Designing a minibinder for a Lactococcus phage-associated protein

The target, a putative phage-associated protein from Lactococcus: MDKFEIQEPMNVANYIIERAKERKKPISNLHLQKVLYFLQAAFLVEYGEPIINGEFSRWSYGPVLKKVYESYKDNGSSSIEDLAPNISIDHNGWNILPPQNIKKEEFDEDSMSLLNNTIDTLLNESPWKLVERTHNQSLWSEYEADIREHQAKDYTNSEILNYFKSNKGEQIWK

The starting binder, 77 residues long: MDLDAMTVEQLAALMERTMSEEEPDEEFGEAIAEAFLAILAPADHDGDDLDEDDVERIWGALDRFYEFSRRRRRRRR

Here is the predicted structure of the unmutated complex.
Amino acid sequence: MDKFEIQEPMNVANYIIERAKERKKPISNLHLQKVLYFLQAAFLVEYGEPIINGEFSRWSYGPVLKKVYESYKDNGSSSIEDLAPNISIDHNGWNILPPQNIKKEEFDEDSMSLLNNTIDTLLNESPWKLVERTHNQSLWSEYEADIREHQAKDYTNSEILNYFKSNKGEQIWK
Amino acid sequence: MDLDAMTVEQLAALMERTMSEEEPDEEFGEAIAEAFLAILAPADHDGDDLDEDDVERIWGALDRFYEFSRRRRRRRR
């Protein structure tokens, strides 16, 4: 059995938002994107496998999961107060489902501890300091011209893994 | 104060004022920087054109705030 199963981006995002609220550290969309990025890096480094089934885009905003950004963009720079609605349509009309969230049964004790401890550590960092860190990474800065022209390719998991393994001081979850 | 309702010019002036105060409120400066990035993000997402003067003003302000932040970190070491 694997120590954890890969999760959909919105599942992880909503878990982070709820955990932030529980800790009285409300989170903006920008902060959320940086937490997601460093969380992916943590799992790639510690387990060799991604926790998030999605690729980060290179934006002026830093690394971004597009689907998560879309779900929370109406908050602007303000704190996210409510999870995005989870609505499905079937032959009986509109249905309101529980918000998307991680599948906790798909994590063992050690991987759940890494998840929670990494989130908590990153929630204590200011959003801007996390952005500054990502803008200073060659993974981002070498693409700055392409980013400003909206032509930059997405990050790959291999790029993220290789960067953080070569730059251990940037493993801020430790 | 609703930073998301401000124009780029207003945010830039507010950032310069914040950085020039005798005891700068660094957290407020960070909130302004976050609002700047929120203005840039729709163009990143949809490819919408922003006024080129606004883009230059945002990055100019962000660059100055980067330098401001670096100087404060050096003093703390």

The site combines the target's hydrophobic and aromatic Leu30, Trp59, Tyr61, Tyr69 and Trp128 with polar residues such as Ser60, Ser77, Glu132 and His150. The binder meets it with helices 2 and 3 and a loop carrying Asp4. All structures and binding effects here come from computation, with nothing measured. Each trial edits the parent sequence, meaning the best binder so far.

What do Ala41Met in helix 2 and Leu62Phe in helix 3 do? Prediction: binding weakens sharply. In the parent sequence, Ala41 rests against the target's Tyr61 and Tyr69, and Leu62 against its Trp128. Both replacements are larger and may crowd these rings, but the model finds no reliable placement for the variant.

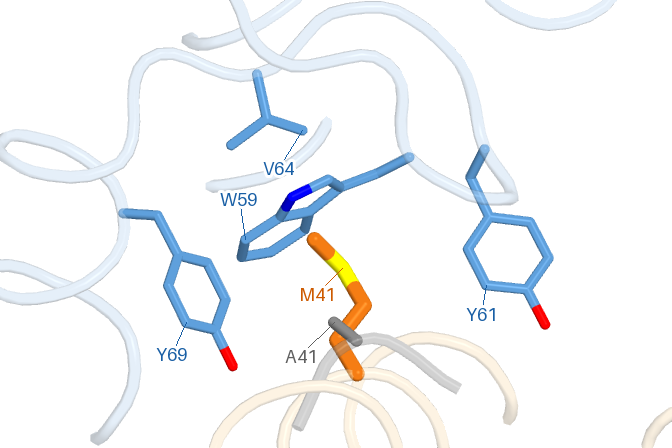
Ala41Met near the target's Trp59, Tyr61 and Tyr69, with the old side chain gray, the new one orange and target residues blue. Dashes in these pictures mark polar contacts in a single prediction; some don't hold up in repeat predictions, and the text doesn't count them.

How do Ala33Arg and Ala38Val, both in helix 2, fare? Prediction: they are expected to hurt badly. Arg33 trades alanine's packing on the target's Trp128 for a hydrogen bond to its backbone, while Val38 touches the target's Gly76 as well as Ser77. Binder Leu37 also loses Trp128, so poorer cover of that ring may be the cost.

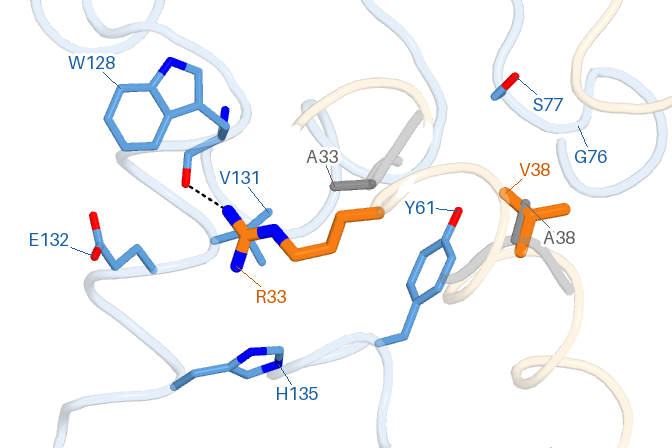
Ala33Arg and Ala38Val with the target's Gly76, Ser77 and Trp128.

What about Leu40Arg in helix 2 with Ser69Met in helix 3? Prediction: the variant is far less likely to bind, by the model. Leu40 originally lies against the target's Ser60, and Ser69 only grazes its Glu132. No dependable complex emerges, leaving the cause open.

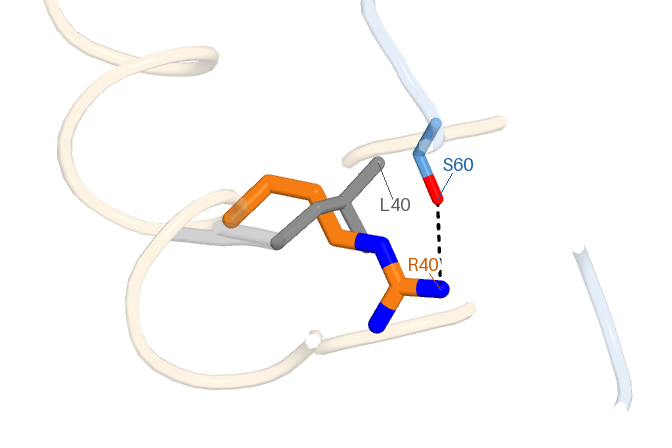
Leu40Arg beside the target's Ser60.

What happens with Glu30Asp and Ala33Glu in helix 2? Prediction: the modelled interaction gets much weaker. Both original residues contact the target's Trp128, and Glu30 also hydrogen-bonds to its Ser126. The variant's position is uncertain, but a shorter reach at 30 and a charge against the ring at 33 are plausible problems.

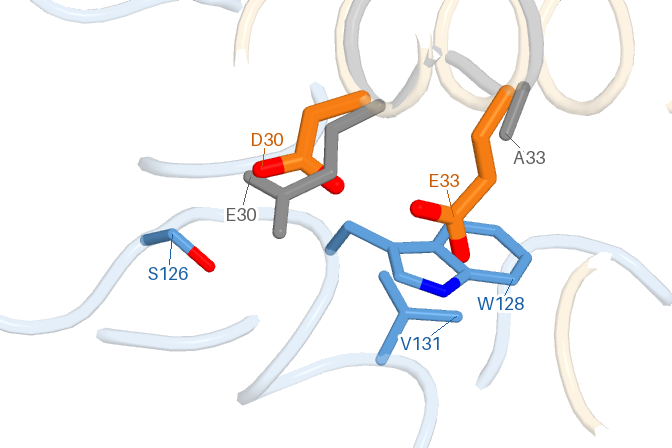
Glu30Asp and Ala33Glu laid onto the parent's pose, near the target's Ser126 and Trp128.

Do Leu37Ile and Asp44Glu in helix 2 make a difference? Prediction: binding stays about the same, and the parent sequence stands. Ile37 keeps the target's Leu30, Tyr61 and Trp128 but loses Val131. Glu44 still hydrogen-bonds to the side chain of the target's Ser60, gives up its backbone and Trp59, and meets His150.

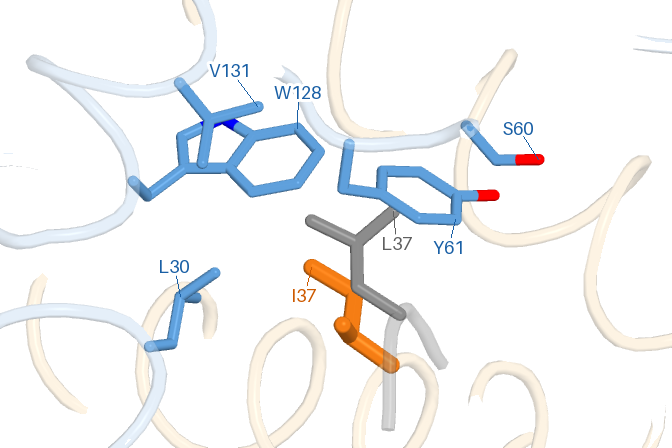
Leu37Ile among the target's Leu30, Tyr61, Trp128 and Val131.

And if Asp44Glu comes with Ala41Gly? Prediction: this pair is expected to hurt greatly. Glu44 makes the same contacts as before, while Gly41 hardly reaches the target's Tyr61 and Tyr69. Since Glu44 was just tolerated, glycine is the likelier culprit: it removes a packing methyl group and tends to destabilize helices.

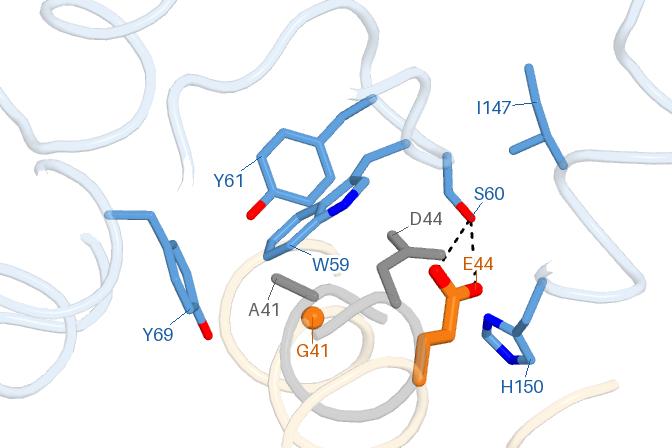
Ala41Gly and Asp44Glu with the target's Ser60, Tyr61, Tyr69 and His150.

What comes of Glu34Gln and Ala38Tyr in helix 2? Prediction: modelled binding is essentially unchanged, so neither is kept. Gln34 retains the target's Leu30 but loses Pro127 and the hydrogen bond to Ser28. Tyr38 reaches beyond the target's Ser77 to Leu30, Tyr61 and Gly76, while binder Asp4 loses some of its contacts. Gains and losses may cancel.

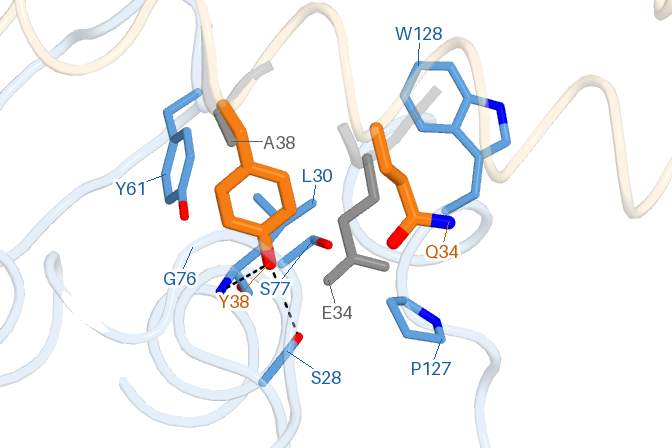
Glu34Gln and Ala38Tyr with the target's Ser28, Leu30, Tyr61 and Ser77.

How does the binder take Glu30Leu with the loop edit Gly47Ala? Prediction: binding weakens greatly. Leucine cannot make Glu30's hydrogen bond to the target's Ser126, and alanine restricts a loop that only brushes the target's His150. Either could matter, as the model cannot place this variant with confidence.

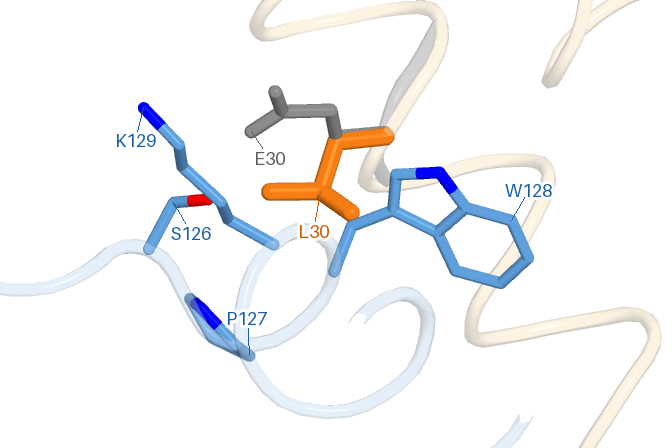
Glu30Leu laid onto the parent's pose, near the target's Ser126 and Trp128.

What about Glu30Asp and Gly47Ser at those same positions? Prediction: the interaction again gets much weaker in the model. Yet Asp30 keeps the target's Ser126 and Trp128, and Ser47 now contacts its His150. Binder Ala43 and Asp44 lose hydrogen bonds to the target's His150 and Ser60 backbone, respectively, so replacing the flexible glycine may disturb this end of helix 2.

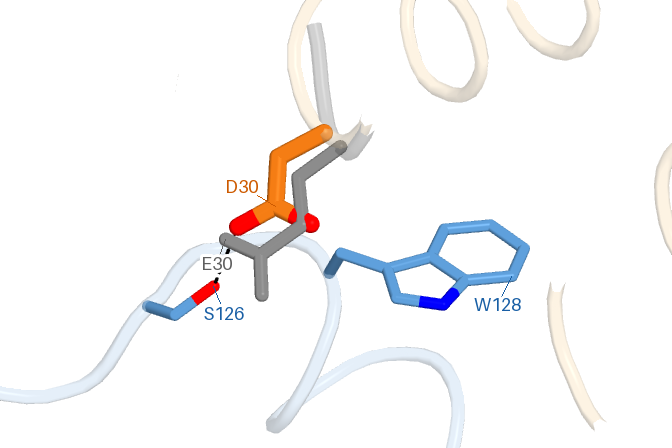
Glu30Asp beside the target's Ser126 and Trp128.

What do His45Arg in helix 2 and Trp59Asp in helix 3 bring? Prediction: the variant is much less likely to bind, by the model. Binder His45 originally contacts the target's Trp59, Tyr69 and Glu70, while binder Trp59 lies against the target's Ser60, His135 and Arg148. Swapping both rings for charges may sacrifice packing, though no trustworthy complex is available to show it.

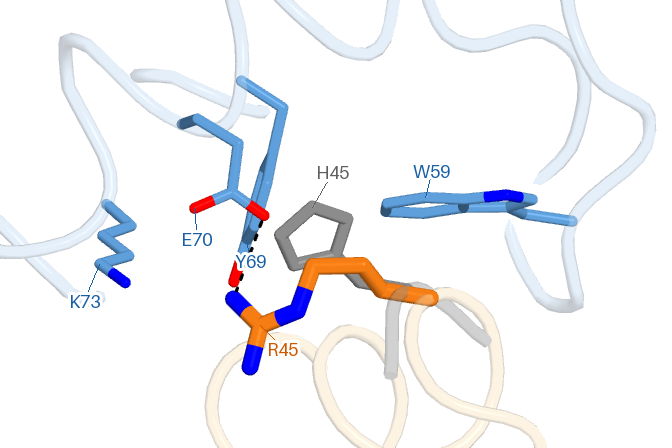
His45Arg near the target's Trp59, Tyr69, Glu70 and Lys73.

How do Glu34Ala and Ala35Ser in helix 2 turn out? Prediction: they are expected to hurt. Ala34 loses the target's Ser28 and Pro127 and scarcely reaches Leu30, whereas position 35 skims the target's Ser77 both before and after. Lost packing on Leu30, which Gln34 preserved, may contribute.

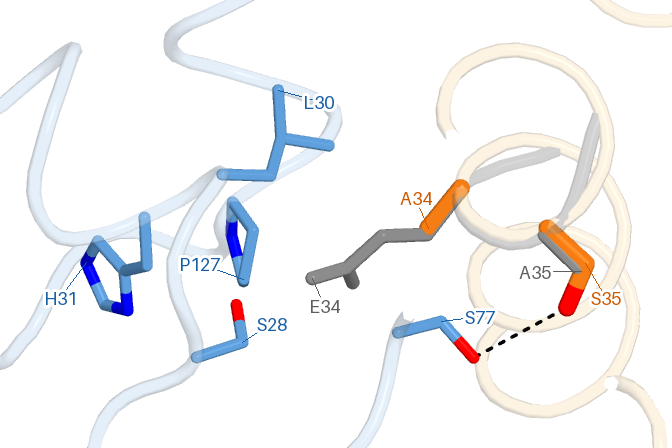
Glu34Ala and Ala35Ser with the target's Ser28, Leu30, Ser77 and Pro127.

What follows from His45Phe and Trp59His? Prediction: binding strengthens, and both edits enter the parent sequence. Phe45 gives up histidine's hydrogen bond to the target's Glu70 but keeps its packing partners and adds the target's Lys66 and Lys73. Binder His59 loses the target's Ser60 and His135 but hydrogen-bonds to Arg148. A larger nonpolar ring at 45 plausibly suits the aromatic rings and lysine stems around it, though either edit could supply the gain.

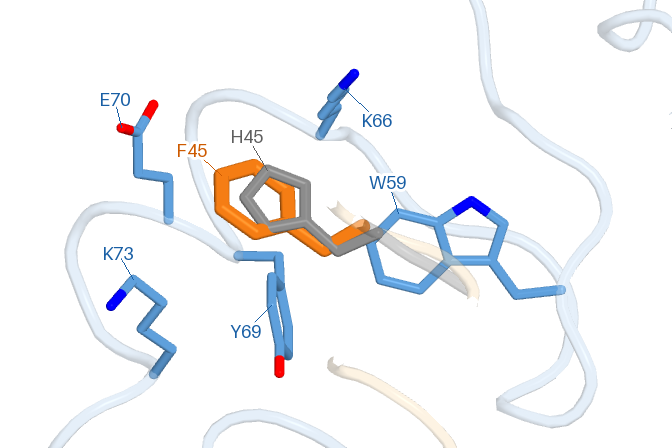
His45Phe among the target's Trp59, Lys66, Tyr69, Glu70 and Lys73.

What is the effect of Ala35Trp in helix 2 and Ser69Ala in helix 3? Prediction: the modelled interaction gets far weaker. Position 69 stays marginal beside the target's Glu132, but Trp35 now presses on its Ser77. Binder Asp4 loses its hydrogen bonds to that serine, suggesting that the bulky ring displaces it.

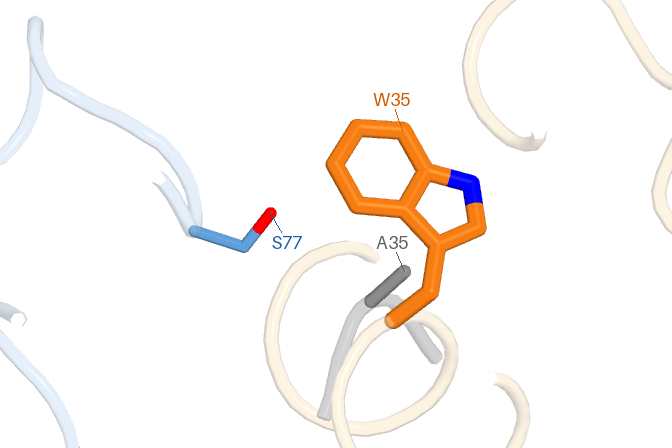
Ala35Trp beside the target's Ser77.

How about Asp44Tyr with Tyr66Asn in helix 3? Prediction: a large weakening of binding. Tyr44 gives up the hydrogen bond to the target's Ser60 backbone and makes one to the backbone of Ile147. Asn66 leaves the target's Glu132 for Trp128. The binder shifts and its Ala41 loses the target's Tyr61, so the new bonds may come at the expense of the overall fit.

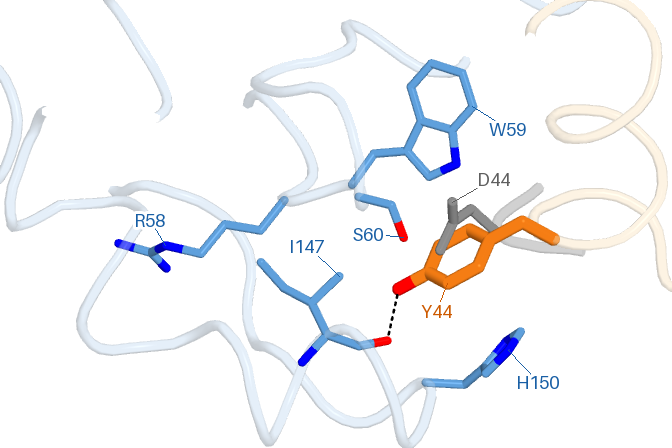
Asp44Tyr near the target's Trp59, Ser60, Ile147 and His150.

What does Ala41Met do alongside Pro42Leu? Prediction: the pair is expected to hurt considerably. Met41 exchanges the target's Tyr61 for Leu30, and position 42, previously just grazing the target's Tyr69, hydrogen-bonds to it through the backbone. The binder moves, pulling its Glu30 and Ala33 off the target's Trp128. As in the earlier methionine trial, position 41 may lack room, though losing proline could also reshape the helix.

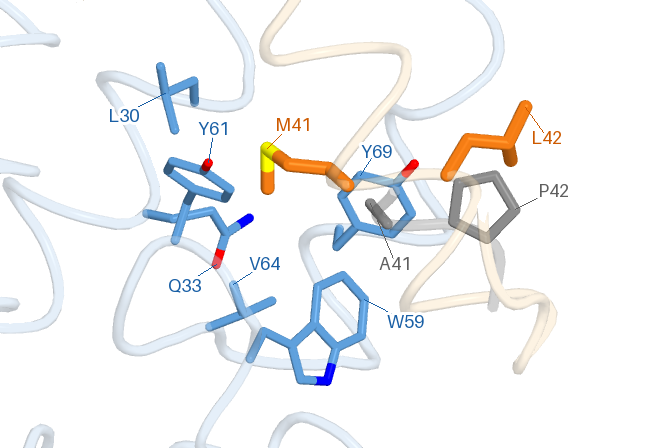
Ala41Met and Pro42Leu with the target's Leu30, Trp59, Tyr61 and Tyr69.

What happens when Leu37Ile is paired with Tyr66Lys? Prediction: the binder is more likely to bind, by the model, and both edits join the parent sequence. Ile37 again loses the target's Val131 while holding Leu30, Tyr61 and Trp128. Binder Lys66 keeps tyrosine's contact with the target's Glu132 and adds a hydrogen bond to His135. A positive charge should suit that acidic neighbor, and Ile37 brought no gain with its earlier partner, so lysine is the likelier, though unproven, source.

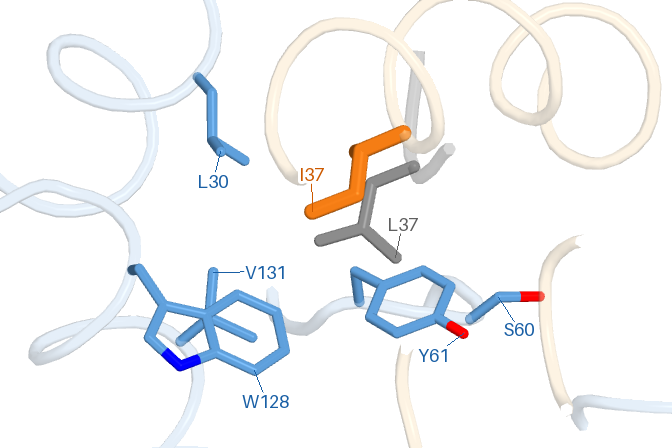
Leu37Ile with the target's Leu30, Tyr61, Trp128 and Val131.

Do Phe36Leu in helix 2 and Asp54Glu in helix 3 change anything? Prediction: binding is about level, and the parent sequence is retained. Neither position has a lasting target contact before or after, which fits the result, although binder Asp44 loses its hydrogen bond to the target's His150.

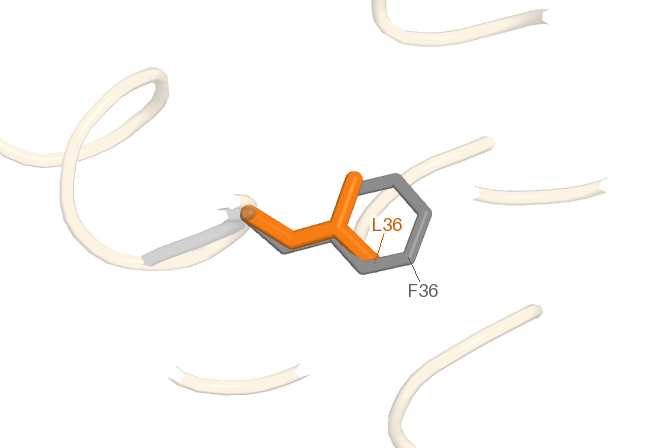
Phe36Leu, with no target residue close enough to be drawn.

The best design carries Leu37Ile, His45Phe, Trp59His and Tyr66Lys. It has a confidently modelled interface and is predicted to bind far better than the starting binder.

Its sequence: MDLDAMTVEQLAALMERTMSEEEPDEEFGEAIAEAFIAILAPADFDGDDLDEDDVERIHGALDRFKEFSRRRRRRRR

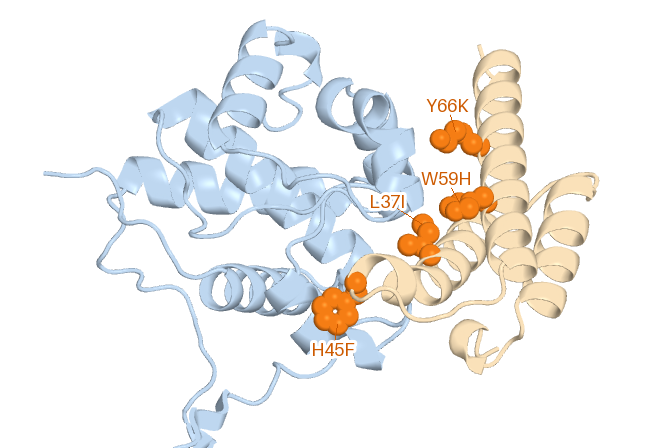
The whole final complex, with the target pale blue, the binder pale orange and side chains that differ from the start as orange spheres.

For this target, the predictions favor a closely fitted nonpolar core. The binder's Ala33, Leu62 and Phe65 cover the target's Trp128, and isoleucine or leucine at 37 spans that ring, Leu30 and Tyr61. The binder's Leu40 meets the target's Tyr61, while a small alanine at 41 and a phenylalanine at 45 meet its Tyr69.

Around that core, the favored binder side chains are polar: Asp4 for the target's Ser77 and Ser78, Glu30 for Ser126, Glu34 for Ser28 and Leu30, and an acid at 44 for Ser60. On helix 3, histidine at 59 faces the target's Tyr61 and Arg148, and the positive Lys66 and Arg73 face its Glu132.

The predictions argue against charges at binder positions 33 and 40, bulk at 35, methionine or glycine at 41, trimming 34 to alanine, and replacing Glu30 or Gly47. Because the edits came in pairs, each of these cautions is an inference.